# Side-chain swaps in a minibinder against a YCII-related protein

The target is a YCII-related domain-containing protein from Mucorales.

Target sequence: MNRAKDMVKKQFLVVIRDFKDPECIQRRMAARPKHLEMAQNSHPDYIVCGGAIFDSHETRKMVGSAMICQAESEDELRQKIAQDPYVLGKVWESWDVYPYRNAIGLKELEQQPV

Starting binder sequence: GEITNIYAYKEDYDHSLDIVYRLGKEWIFQYIKLPKQSKPKSVKFKRIENDKIRVWVKFKNGKIVELEVTLKN

Modelled complex:
Amino acid sequence: MNRAKDMVKKQFLVVIRDFKDPECIQRRMAARPKHLEMAQNSHPDYIVCGGAIFDSHETRKMVGSAMICQAESEDELRQKIAQDPYVLGKVWESWDVYPYRNAIGLKELEQQPV
Amino acid sequence: GEITNIYAYKEDYDHSLDIVYRLGKEWIFQYIKLPKQSKPKSVKFKRIENDKIRVWVKFKNGKIVELEVTLKN
Repeated sequence: MNRAKDMVKKQFLVVIRDFKDPECIQRRMAARPKHLEMAQNSHPDYIVCGGAIFDSHETRKMVGSAMICQAESEDELRQKIAQDPYVLGKVWESWDVYPYRNAIGLKELEQQPV
Repeated sequence: GEITNIYAYKEDYDHSLDIVYRLGKEWIFQYIKLPKQSKPKSVKFKRIENDKIRVWVKFKNGKIVELEVTLKN
């Protein structure tokens, strides 16, 4: 049987939009601890990097998320997204998935920490 | 308007304390640069007046910083 290191993971850019109802922020705050725990435990194998999307840098109101993720296929990735605490908690409404190849910056982050 | 649904948490990247609360029907996002210490580890807060919270930030080096934050209204 082939070793796990022989399987090639693909990278994806995921751009995510939050629900727009006013209660979404409250749901986001409630789900945040579990989302961060999952993300930290999944780094760097699944989530390479990620963060919140703001409506502006001035207000810093959170309206979505962006992530660089790794998975064997887009189908596997979408199944992992569907189980995210932010999806289960009705924070994330929709997301676009783009095949991605990192050229700069992220390899240094994946090869760290010191 | 009435201030409700107050949250306070650390943001490691910015080295900041982020505060989110509802003012009437709107959500307000406020941030405060934390004093130079090691990375923040945890945040606790307590509402002490209608428009004020007291916040304790524990840092990874063990130090605790206490802040009093006035909320907009």

All structures and binding effects described here are computed, and none has been measured.

## 1. Tyr7Phe and Asp14Thr

What happens when the binder takes Tyr7Phe in strand 1 and Asp14Thr in a loop?

Predicted binding is about the same, so the starting design remains the parent sequence, the one on which new swaps are made. Phe7 rests against target Met29 as the tyrosine does, which suggests that the hydroxyl adds little. Neither residue at position 14 holds a steady contact with the target.

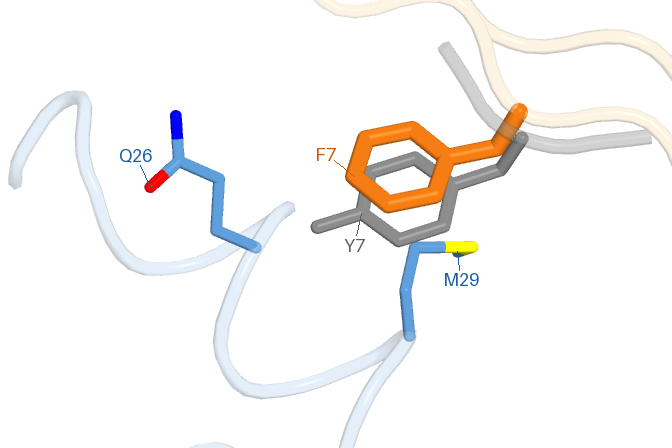
Tyr7Phe beside target Gln26 and Met29, with the old side chain gray, the new one orange and target residues blue. These views use one predicted model apiece and draw its polar contacts as dashes; the text goes by what most predictions agree on, which may be fewer bonds.

## 2. Tyr9Asp, Asp18Ile and Glu68Asp

How does a mutant with Tyr9Asp in strand 1, Asp18Ile in strand 2 and Glu68Asp in strand 6 compare?

Predicted affinity rises, and all three swaps enter the parent sequence. Tyr9 lies against target Met29 and Arg32, whereas Asp9 forms a salt bridge with that positively charged arginine. Ile18 grazes target Arg32 and Met62, where Asp18 has no lasting contact, and position 68 has none in either form. Binder Asn5 also gains a hydrogen bond to target Gln26. The salt bridge is a plausible cause, but the swaps are not tested separately.

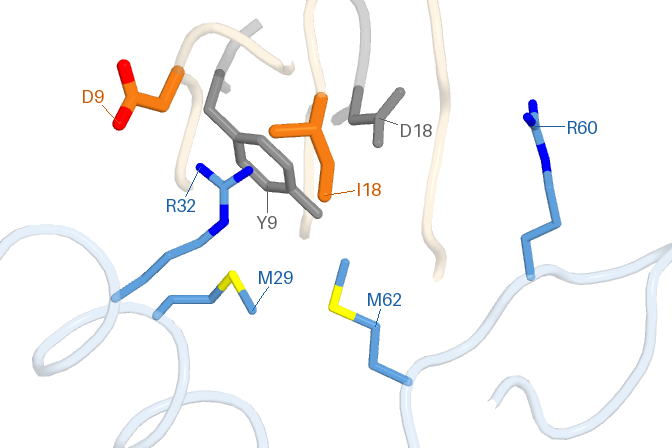
Tyr9Asp and Asp18Ile with target Met29, Arg32, Arg60 and Met62.

## 3. Phe29Gln

What does Phe29Gln, in the binder's third strand, do?

Predicted binding is weaker, and the parent sequence stays. Phe29 nestles against target Ile25, Arg60, Lys61 and Met62. Gln29 packs against only Ile25 and Lys61, though it hydrogen-bonds to the Met62 backbone.

Binder Trp27 trades its hydrogen bond with the backbone of target Pro22 for one with Glu23. Binder Asn5 loses target Gln26, while binder Val20 gains target Ile25. The new contacts apparently cannot replace a broad nonpolar ring between the target's helix and loop.

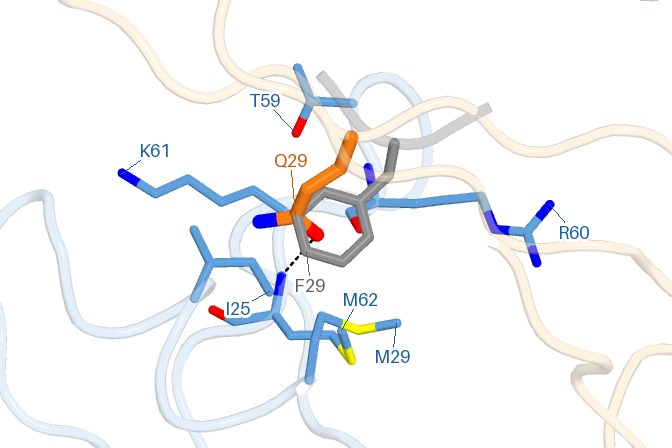
Phe29Gln among target Ile25, Met29, Thr59, Arg60, Lys61 and Met62.

## 4. Tyr7Met

How does Tyr7Met, a flexible side chain in place of a ring on strand 1, affect the binder?

The mutant is a better predicted binder and becomes the parent sequence. Met7 keeps the contact with target Met29 and also reaches Gln26. Since phenylalanine makes little difference in mutant 1, methionine may fit this helical surface more closely than either rigid ring.

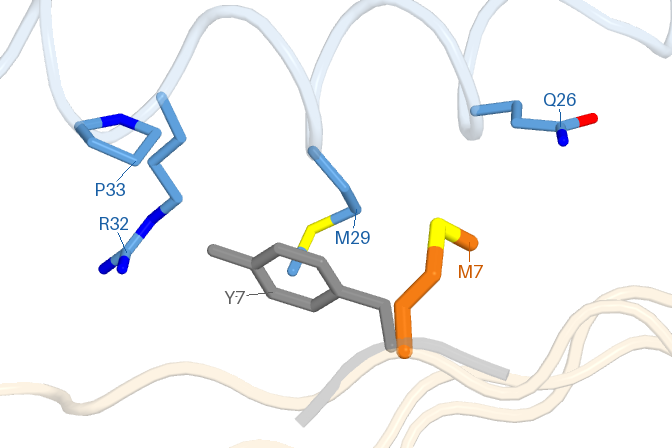
Tyr7Met with target Gln26, Met29, Arg32 and Pro33.

## 5. Asp12Glu and Phe29Gln

What follows from pairing the binder loop swap Asp12Glu with Phe29Gln?

Predicted affinity falls, and neither swap is kept. Asp12 brushes target Gln40, but the longer Glu12 finds no steady partner. Gln29 again gives up packing against target Arg60 and Met62, and binder Trp27 again moves its hydrogen bond from target Pro22 to Glu23. Phe29Gln could account for the decline, leaving the effect of Asp12Glu uncertain.

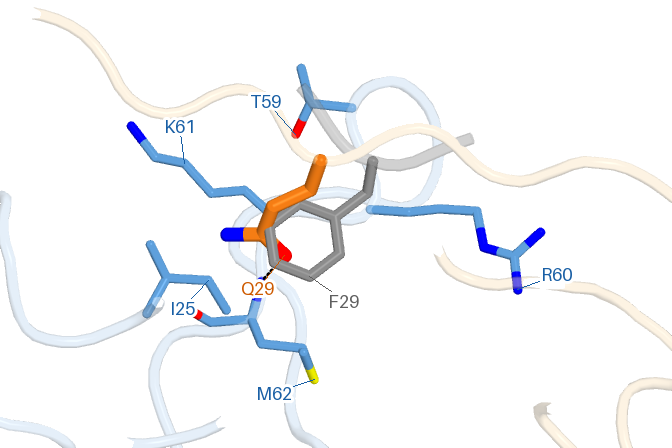
Phe29Gln beside target Ile25 and the loop from Thr59 to Met62.

## 6. Ser16Glu and Lys58Thr

How does the binder respond to Ser16Glu in strand 2 and Lys58Thr in strand 5?

Predicted binding is stronger, so both swaps join the parent sequence. Ser16 has no stable target contact, while the longer, negatively charged Glu16 forms a salt bridge with target Arg60. Position 58 does not engage the target before or after. The new charge pair is the likelier explanation, although an indirect effect of Thr58 cannot be excluded.

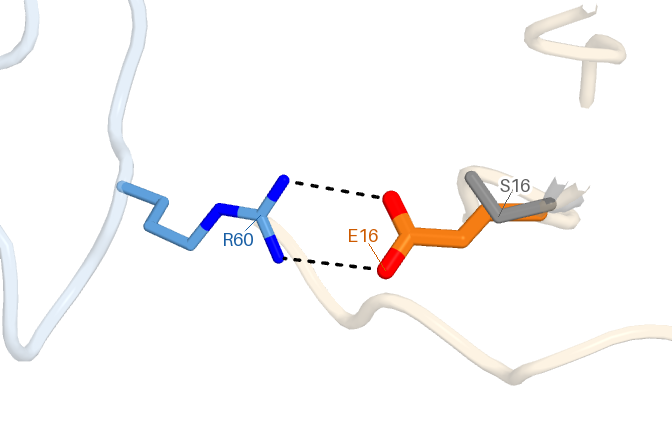
Ser16Glu and target Arg60.

## 7. Phe29Gln

With Met7 and Glu16 now in the binder, what does Phe29Gln do alone?

It is again expected to hurt and is set aside. Glutamine's hydrogen bond to the backbone of target Met62 replaces the ring's packing against Arg60 and Met62. Binder Glu11 loses its salt bridge to target Arg32, and binder Trp27 its hydrogen bond to target Pro22. Binder Ile18, Val20 and Arg22 gain contacts, but these do not seem to make up for the ring.

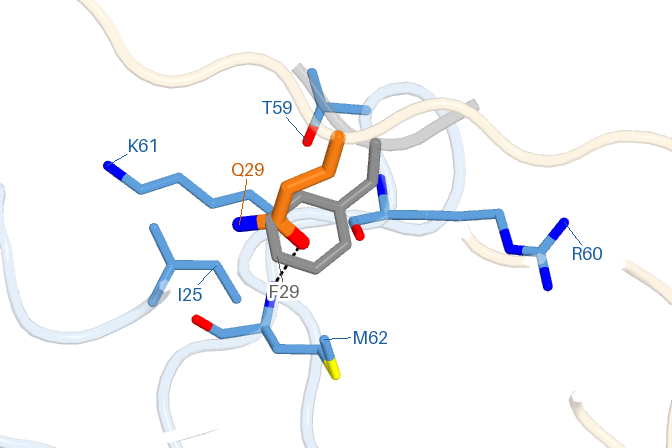
Phe29Gln with target Ile25, Thr59, Arg60, Lys61 and Met62.

## 8. Lys25Asp, Phe29Gln and Lys33Pro

What if the binder combines Phe29Gln with Lys25Asp in a loop and Lys33Pro in strand 3?

Predicted binding is far weaker, and the parent sequence is unchanged. Gln29 makes the same trade as before, while binder positions 25 and 33 have no steady target contact in either form. Contacts therefore do not explain the larger drop. Proline lacks a backbone amide hydrogen and may disturb the strand carrying Trp27 and Tyr31, but this mutant does not isolate that effect.

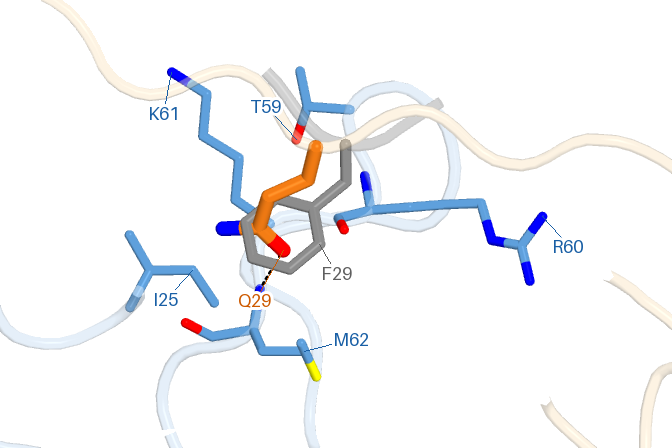
The Phe29Gln swap near target Ile25 and Thr59 through Met62.

## 9. Tyr21Ala

What is the effect of Tyr21Ala in the binder's second strand?

Predicted affinity falls sharply, so Tyr21 stays. Neither side chain makes a steady target contact, yet binder Phe29 loses its packing against target Arg60 and Met62, and binder Glu11 its salt bridge with target Arg32. A bridge does appear between binder Arg22 and target Glu23. The tyrosine may support the binder's own fold, holding the interface residues in position.

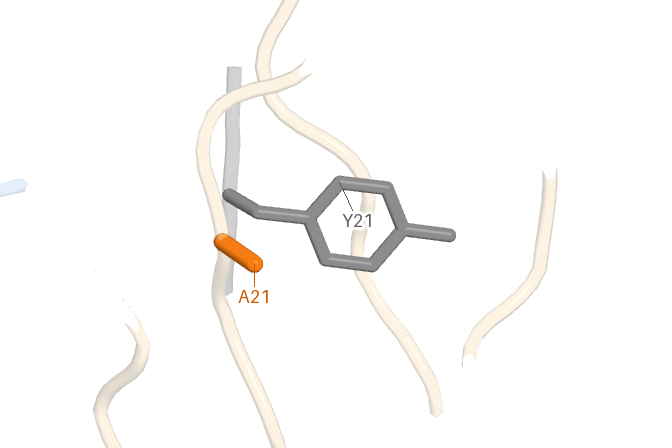
Tyr21Ala, with no target residue near enough to be drawn.

## 10. Lys25Asp

How does the charge reversal Lys25Asp fare by itself?

Predicted binding is essentially unchanged, and the parent sequence keeps Lys25. This binder loop position has no steady target partner with either charge. That points toward Lys33Pro as the extra burden in mutant 8, though the swaps could act differently together.

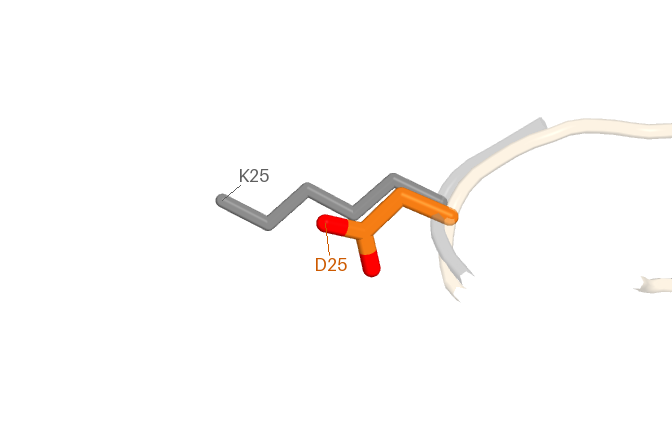
Lys25Asp, with no target residue close enough to show.

## 11. Lys10Ala and Phe29Gln

Where does a mutant with Lys10Ala in strand 1 and Phe29Gln stand?

It is a much poorer predicted binder and is not carried forward. Ala10 preserves the hydrogen bond from the binder's backbone to target Arg32, and Gln29 shows its familiar loss of packing. The drop exceeds that of Phe29Gln alone on the same parent sequence, so the lysine side chain seems to matter, at least alongside Gln29. The contacts do not reveal why.

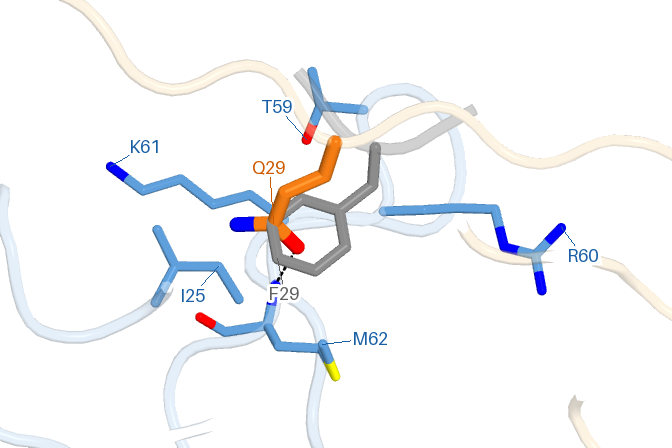
Phe29Gln facing target Ile25 and residues Thr59 to Met62.

## 12. Lys10Ala, Phe29Gln and Lys33Pro

What results when the binder carries Lys10Ala, Phe29Gln and Lys33Pro together?

This mutant is far inferior by the score, and none of its swaps is retained. The binder shifts on the target, and position 10 loses its backbone hydrogen bond to target Arg32, although binder Asp9 now packs against that arginine. Gln29 again covers less of the target loop than phenylalanine, and binder Pro33 has no steady contact. The shift cannot be assigned to one swap with confidence.

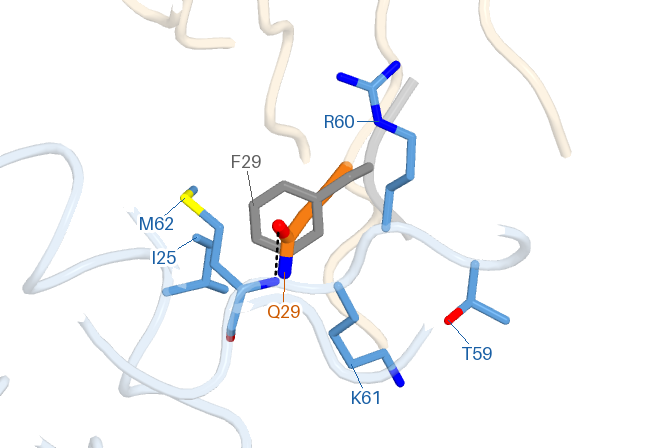
Phe29Gln shown with target Ile25 and the Thr59 to Met62 loop.

## 13. Glu11Asp

What does shortening an acidic side chain on binder strand 1, through Glu11Asp, do?

Predicted affinity holds about level, and Glu11 remains in the parent sequence. Both acids form a salt bridge with target Arg32. Arginine's long, flexible side chain can probably accommodate either reach in this setting.

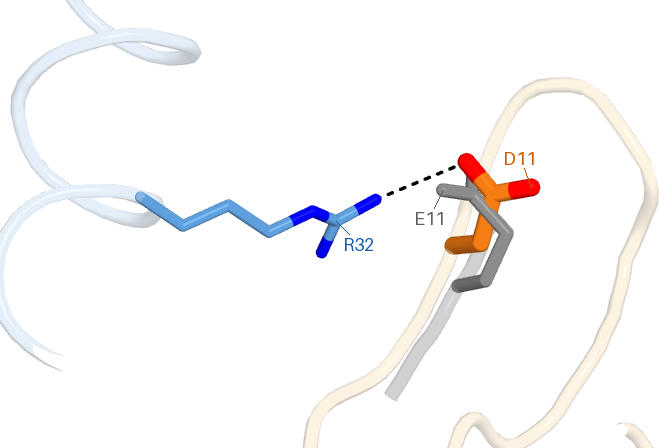
Glu11Asp next to target Arg32.

## 14. Asp14Leu

How does Asp14Leu, which puts a hydrophobic side chain in a binder loop, turn out?

The swap is expected to hurt and is dropped. In the current parent sequence, Asp14 forms a salt bridge with target Arg60. Leucine makes no steady contact, and the bridge from binder Glu16 to the same arginine also disappears.

Mutant 1 replaces Asp14 with little effect, but in the starting design that aspartate has no bridge to lose. Its value seems to depend on the surrounding sequence, perhaps on Glu16 helping to position the arginine.

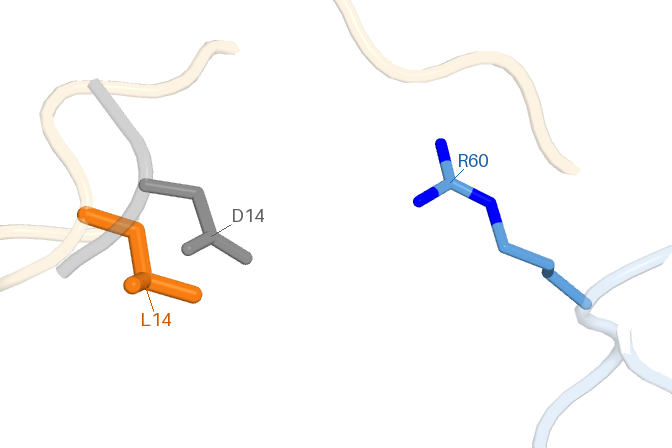
Asp14Leu near target Arg60.

## 15. Asp9Pro, Glu11Pro and Arg22His

What comes of Asp9Pro and Glu11Pro in binder strand 1, together with Arg22His in strand 2?

Predicted binding is much weaker, and the parent sequence stands. Before the swaps, both acids pair with target Arg32, and binder Arg22 only skims target Pro22. The mutant cannot be placed reliably on the target, so its contacts are unknown. The prolines remove the negative charges and probably distort the strand, though the share of each swap is unresolved.

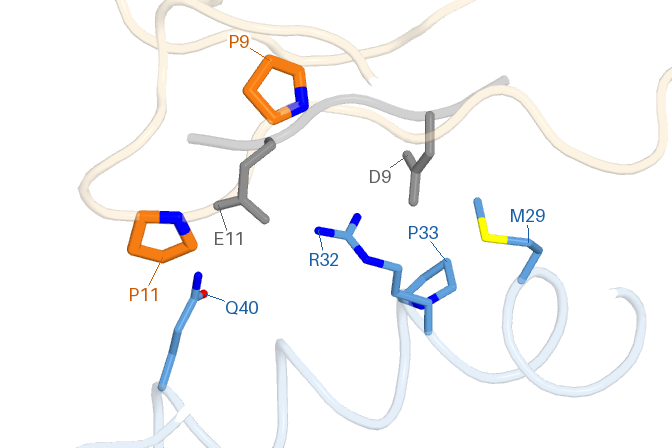
Asp9Pro and Glu11Pro, overlaid on the parent sequence's pose, with target Met29, Arg32, Pro33 and Gln40.

## 16. Glu11Asp and Phe29Gln

How do the binder swaps Glu11Asp and Phe29Gln behave as a pair?

Predicted affinity falls steeply, and both are discarded. Asp11 keeps the salt bridge to target Arg32, while Gln29 loses packing against target Arg60 and Met62. Binder Trp27 retains its hydrogen bond to target Pro22 here, which makes lost ring packing the more consistent explanation for the Gln29 mutants. The pair costs more than the separate swaps suggest, for reasons the contacts leave unclear.

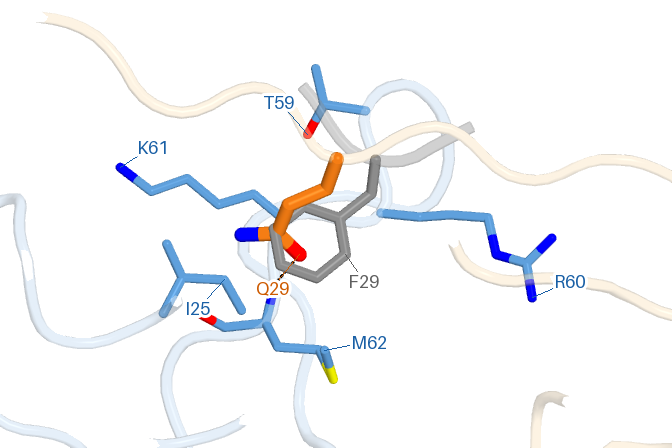
Phe29Gln alongside target Ile25, Thr59, Arg60, Lys61 and Met62.

## 17. Tyr31Gln

What happens with Tyr31Gln in the binder's third strand?

The mutant is a far poorer predicted binder, so Tyr31 is kept. Tyrosine lies against target Arg60 and hydrogen-bonds to its backbone. Glutamine still touches the arginine but loses the hydrogen bond. Although it is polar too, it probably lacks the reach and rigidity of a hydroxyl held on an aromatic ring.

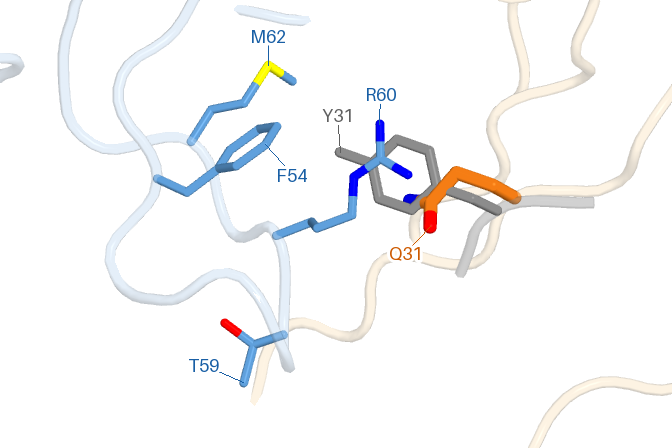
Tyr31Gln with target Phe54, Thr59, Arg60 and Met62.

## What this target wants from a binder

The best design overall is mutant 6, with far stronger predicted binding than the start and a confidently modelled interface. It carries Tyr7Met, Tyr9Asp, Ser16Glu, Asp18Ile, Lys58Thr and Glu68Asp.

Final binder sequence: GEITNIMADKEDYDHELIIVYRLGKEWIFQYIKLPKQSKPKSVKFKRIENDKIRVWVTFKNGKIVELDVTLKN

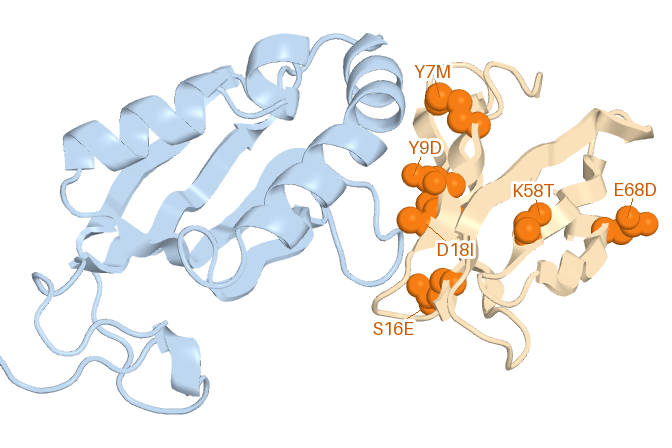
The whole final complex, with the target pale blue, the binder pale orange and side chains that differ from the start as orange spheres.

The predictions favor acidic side chains around the target's Arg32 and Arg60. Binder Asp9 and Glu11 pair with the former, which also bonds to the backbone of binder Lys10, while binder Asp14 and Glu16 pair with the latter. Aspartate serves about as well at position 11 when it is the only swap.

They also favor nonpolar packing along the target helix. Binder Met7, preferred over tyrosine, covers target Gln26 and Met29, and binder Val20 also meets Met29. Binder Trp27 lies against target Ile25 and Gln26 and bonds to the Pro22 backbone, though no alternatives are tested at positions 20 or 27. At the target loop, the predictions favor aromatic rings: binder Phe29 to span target Ile25 and Arg60 through Met62, and binder Tyr31 to pack against Arg60 and bond to its backbone.

The swaps to avoid, by these predictions, are glutamine at binder position 29 or 31, leucine at 14, and alanine at 21, even though Tyr21 has no steady target contact. Lys10Ala and prolines in strands 1 and 3 also warrant caution, although they are tested only in combination with other swaps.